The target is a HipA N-terminal subdomain 1 domain-containing protein from Bacteroidota. Its binding site combines exposed loops with parts of helices and strands, and the binder is a 121-residue nanobody.

Target sequence: MINYLKQLFSKSEEPHADVEVLLPKGENATFELRVDKLVIGTLHCENGVWEFKYTEDFKKNGGNYNHIAGFSNLNKVYTNDSLWPFFQTRIPGLKQPAVKEILKKEHINESNELELLKRFGKKTISNPYELELV

Starting nanobody: QVQLVESGGGLVQAGGSLRLSCTASGYISNIYRMAWYRQAPGKERELVAAISRLGITKYADSVKGRFTISRDNTKNTVSLQMDSLKPEDTAVYYCNAKVQLRDDDDDYDFWGQGTQVTVSS

Residues are numbered sequentially along each chain, not by an antibody scheme. Every structure and outcome here comes from computational prediction, and none from experiment. Each step mutates the nanobody and is compared with the working design, the best so far.

## Step 1: CDR2

What does L54W + K58I do to the starting nanobody? By the model, it becomes far less likely to bind, and no reliable complex emerges. L54 had rested against target Q88 and I91, while K58 hydrogen-bonded to the backbone of target D81. Tryptophan may be too bulky, and isoleucine's side chain cannot hydrogen-bond. Neither is kept.

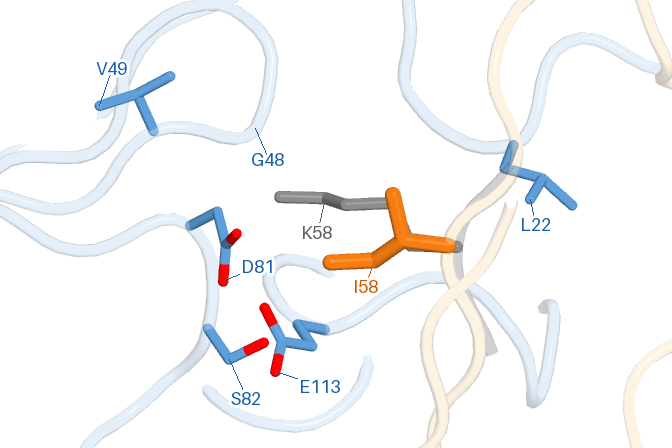
K58I (old side chain gray, new orange) is laid onto the earlier pose near target D81 and S82 (blue). In every panel, a dashed line is a polar contact in that particular model; some don't hold up in repeat predictions, and the text doesn't count them.

## Step 2: CDR3

How does V99I + Q100I fare? The variant is predicted to be less likely to bind and is dropped. V99 had no stable contact, and Q100 lay against target P85. Isoleucine might seem a natural partner for proline, but the model cannot place this variant with confidence, leaving the cause open.

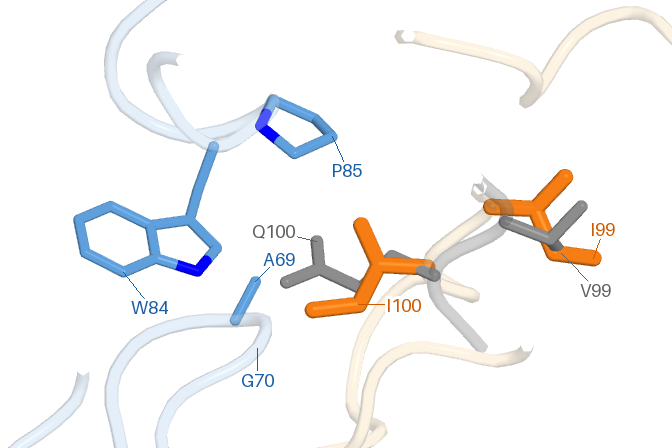
Q100I and V99I are shown with target G70, W84 and P85.

## Step 3: CDR1 and CDR2

What follows from R33E + T57F? Binding becomes much less likely, by the model, and both are discarded. R33 had formed a salt bridge with target D81, which glutamate could repel. T57 only grazed target S111, where a ring may not fit. Without a dependable pose, both explanations are conjecture.

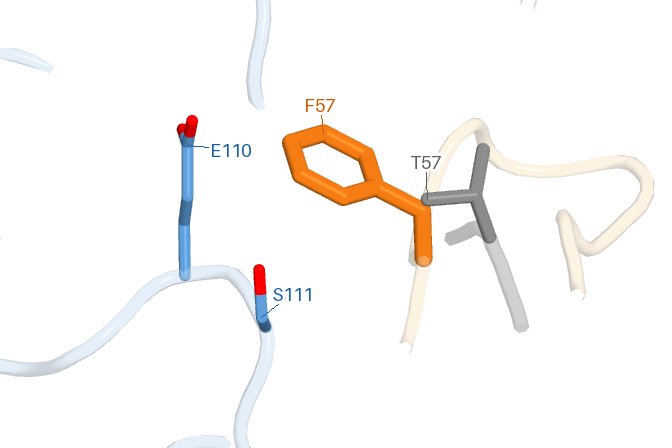
T57F is shown beside target E110 and S111.

## Step 4: CDR1 and CDR3

And R33N + D104N? The model rates this pair far less likely to bind and finds no trustworthy pose, so the starting design stays. Asparagine cannot reproduce R33's salt bridge to target D81, and D104, which brushed target G70 and S72, loses its charge. The two effects cannot be separated.

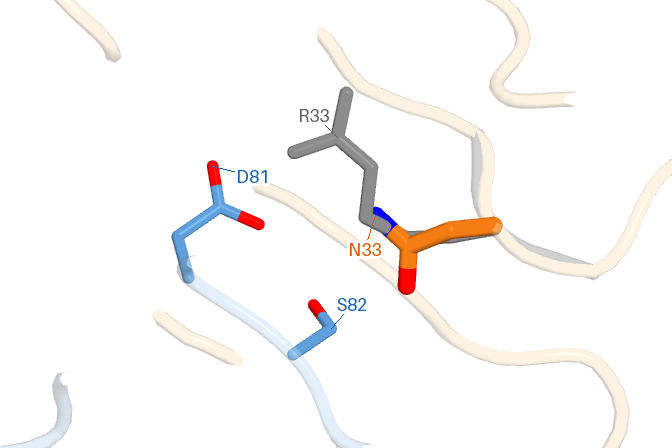
R33N is laid onto the earlier pose near target D81 and S82.

## Step 5: CDR2 and CDR3

What happens with L54Q + D107Q? The nanobody is more likely to bind, by the model, and this becomes the working design. Q54 keeps leucine's contacts with target Q88 and I91, adds a hydrogen bond to the Q88 backbone, and pairs backbone to backbone with target L94. Residue 107 still just skims target N80 and W84.

As the pose shifts, binder Q100 bonds to the backbone of target G70, and binder D106 loses its salt bridge to target K76. Glutamine at 54 plausibly helps by offering an amide to exposed backbone, though it is not tested alone.

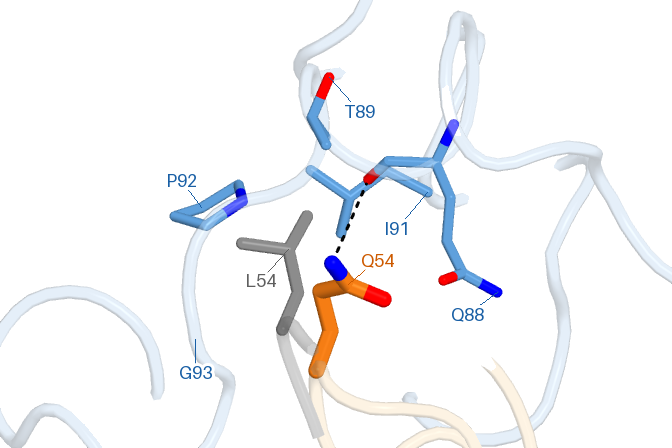
L54Q is shown with target Q88, I91 and P92.

## Step 6: CDR2 and CDR3

Where does Q54L + D105L lead? It leads to a variant the model finds much less likely to bind and cannot dock reliably. Leucine removes Q54's amide along with the carboxylate of D105, which had hydrogen-bonded to target S72 and Y78. Either polar loss could matter, and both mutations are dropped.

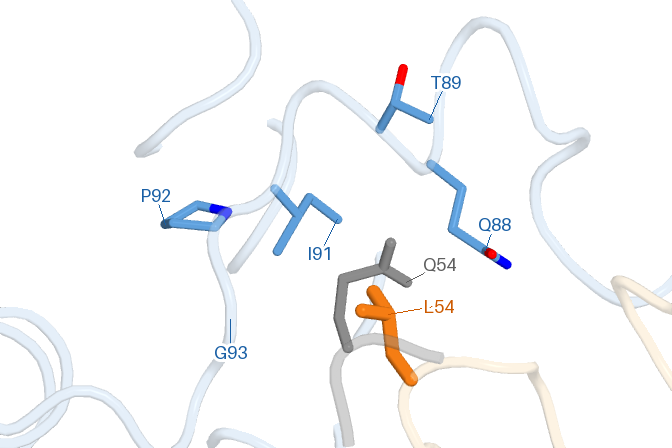
Q54L is shown with target Q88, I91 and P92.

## Step 7: CDR1 and CDR2

How does Y32N + Y59H compare? It is less likely to bind, by the model, and is set aside. Y32 had hydrogen-bonded to target N80 and leaned on P85 and Q88. N32 instead bonds to target S82 and the L83 backbone, while residue 59 stays out of steady contact.

The shifted pose gains salt bridges but loses the backbone bonds from binder Q54 to target L94 and binder Q100 to target G70. The new contacts apparently do not compensate.

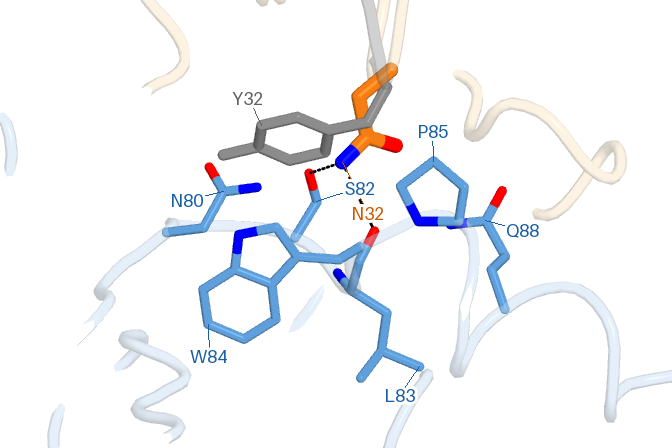
Y32N is shown near target N80, S82 and P85, with the old binder laid onto the new pose.

## Step 8: CDR1 and CDR3

What comes of R33N + D106Y? Predicted binding becomes more likely, and both join the working design. N33 trades the salt bridge with target D81 for hydrogen bonds to target S82 and Q88. D106 had no stable partner, and Y106 only grazes target K11.

R33N also appeared in step 4, with a different companion and before Q54 was present. The salt bridge is evidently dispensable here, but asparagine's value seems to depend on context.

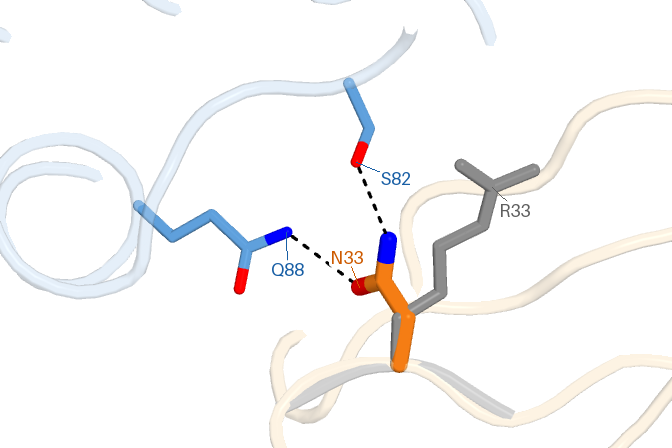
R33N is shown near target S82 and Q88, with the old binder laid onto the new pose.

## Step 9: CDR1 and CDR3

What is the effect of Y32F + L101I? The model judges binding far less likely and gives no credible complex, so neither is kept. Y32 had sat against target P85, and L101 lightly touched target G70. Losing the hydroxyl or adding a branch near the backbone could matter, but these contacts do not explain so large a drop.

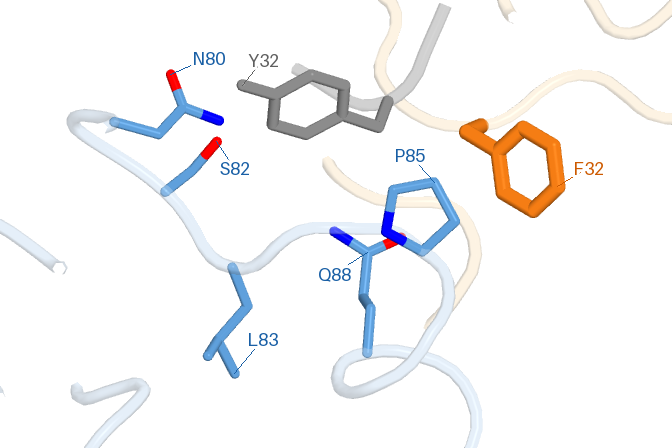
Y32F is shown with target N80, P85 and Q88.

## Step 10: CDR2 and CDR3

How about I56T + Y108M? This pair is also much less likely to bind, by the model, and is discarded with its pose unresolved. I56 had nestled among target I91, S111, E113 and L116, and Y108 lay against target F9 and K11. Smaller, polar threonine and ringless methionine may cover these surfaces poorly.

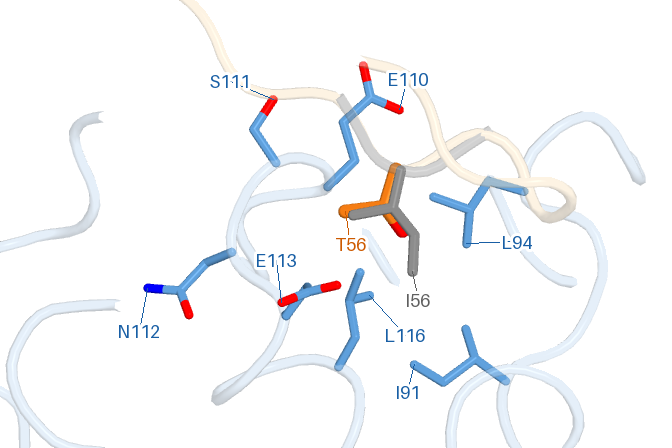
I56T is laid onto the earlier pose among target I91, S111, E113 and L116.

## Step 11: CDR2 and CDR3

What does G55P + Q107D bring? By the model, the variant is more likely to bind, and it becomes the working design. G55 had just brushed target L94, whereas P55 rests on target K95. The restored D107 remains at the fringe of target N80 and W84.

Binder Q54 gives up close packing with target Q88 and P92 but gains it with L94, plus a hydrogen bond to the target's I91 backbone. Proline may stiffen CDR2 in a useful shape, though the restored charge could also contribute.

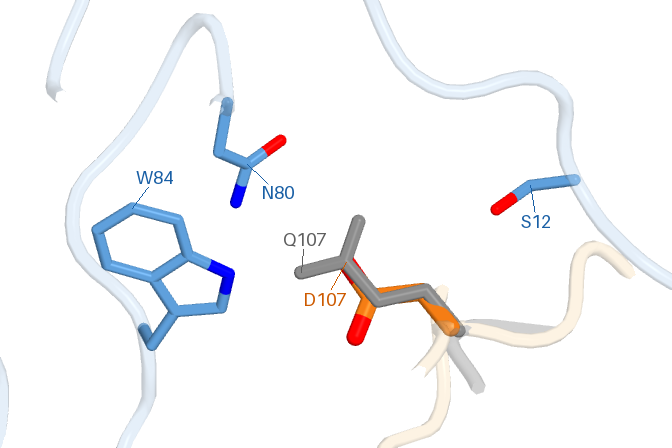
Q107D is shown with target S12, N80 and W84.

## Step 12: CDR2 and CDR3

What results from I56L + R102K? Binding is predicted to be far less likely, and the working design stands. L56 retains target I91, E113 and L116 but loses S111. K102 keeps the backbone bond to target G70 but loses arginine's contact with A69. Binder Q54 also slips off target L94. Exact shape may matter here, even when chemistry is conserved.

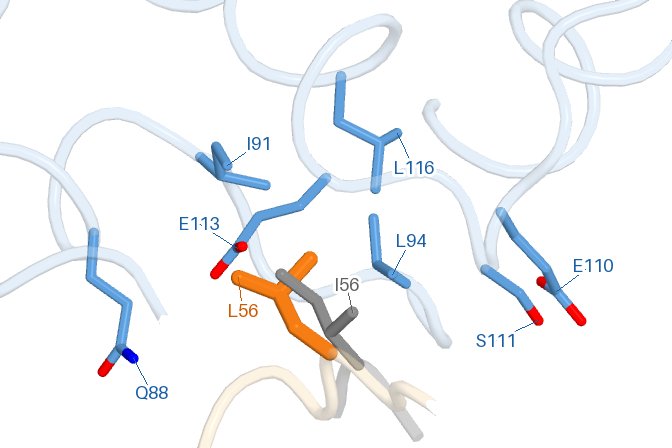
I56L is shown among target I91, S111, E113 and L116.

## Step 13: CDR1 and CDR3

How does Y27R + F110K turn out? It is about as likely to bind, by the model, and is not adopted. Neither position has a steady target contact before or after, which may explain the tolerance. The pose shifts and exchanges some polar contacts without clear benefit.

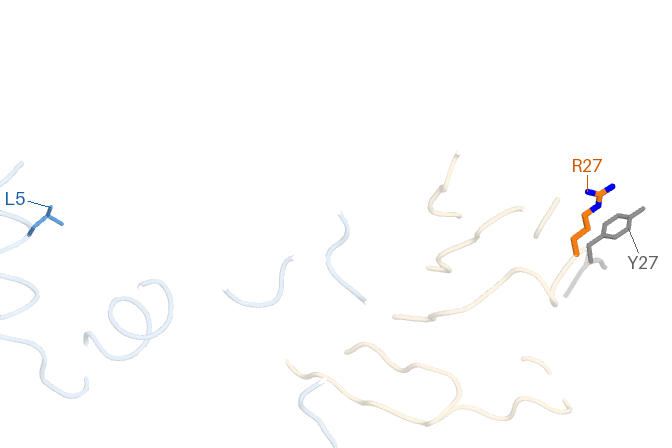
Y27R is shown with target L5.

## Step 14: CDR2 and CDR3

What happens with S52P + D103Y? The model makes binding much less likely, and both are dropped. P52 sits closer against target Q88 than serine did, but Y103 loses the backbone hydrogen bond to target S72. In the shifted pose, binder Y32 loses its bond to target N80, and binder N33 its bonds to target S82 and Q88. That disruption probably outweighs new bonds elsewhere.

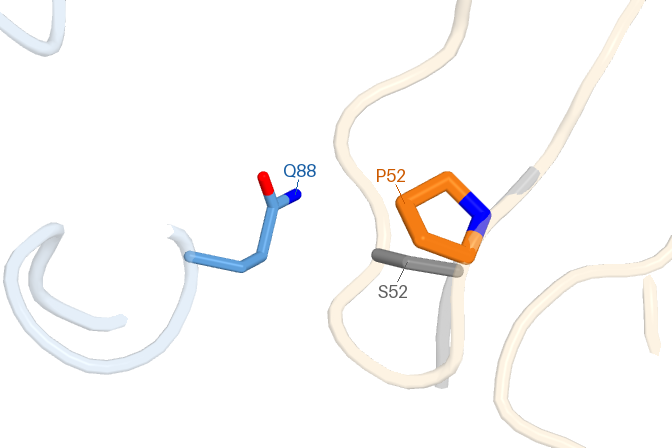
S52P is shown beside target Q88, with the old binder laid onto the new pose.

## Step 15: CDR2 and CDR3

What does Q54L + Q100I do? The result is far less likely to bind, by the model, and is not kept. L54 preserves the packing and backbone pairing with target L94 but cannot make glutamine's bonds to the backbone of target Q88 and I91. I100 stays on target P85 but loses G70. The pose shifts too, suggesting that one or both amides help anchor it.

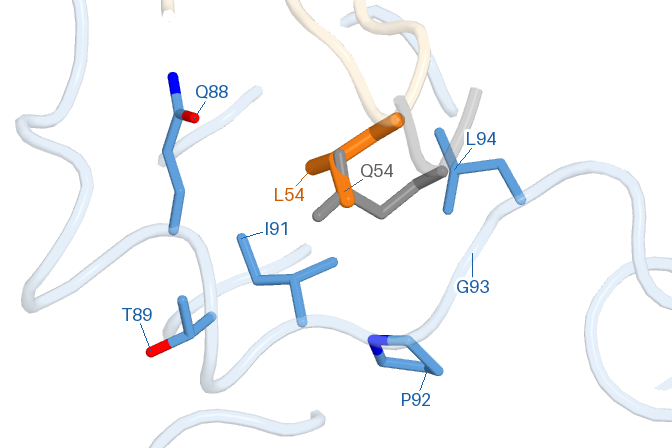
Q54L is shown with target Q88, I91 and L94.

## What the target wants

The best design comes from step 11 and differs from the start by R33N + L54Q + G55P + D106Y. By the model, it is far more likely to bind, with a confidently predicted interface.

Final nanobody: QVQLVESGGGLVQAGGSLRLSCTASGYISNIYNMAWYRQAPGKERELVAAISRQPITKYADSVKGRFTISRDNTKNTVSLQMDSLKPEDTAVYYCNAKVQLRDDDYDYDFWGQGTQVTVSS

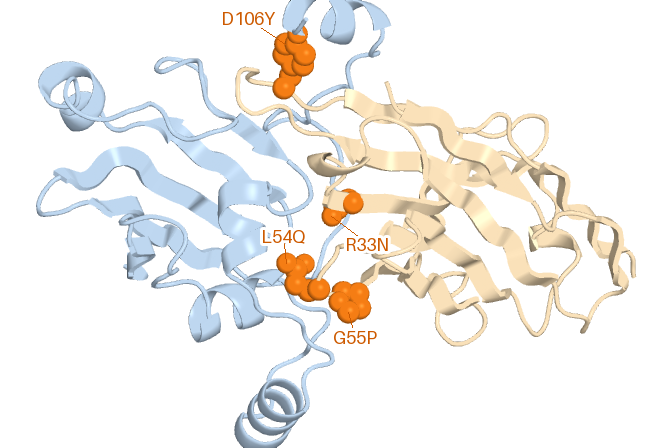
The final complex shows the target in pale blue, the binder in pale orange and side chains changed from the start as orange spheres.

Since mutations came in pairs, single-position preferences are inferences. In CDR2, the predictions favor glutamine at 54 to reach the backbone of target Q88 and I91, proline at 55 against target K95, and isoleucine at 56 beside target I91 and L116. In CDR1, they favor Y32, spanning target N80 and P85, and, in this setting, a small amide at 33 for target S82 and Q88. In CDR3, they favor keeping Q100, R102, D103 and D105 along the target stretch from A69 to Y78.

The predictions discourage hydrophobic replacements at 54, 100, 103 and 105, and counsel caution with even similar side chains at 32, 56 and 102. Extra salt bridges alone offer no assurance: the favored designs combine close packing with hydrogen bonds to the target's exposed backbone.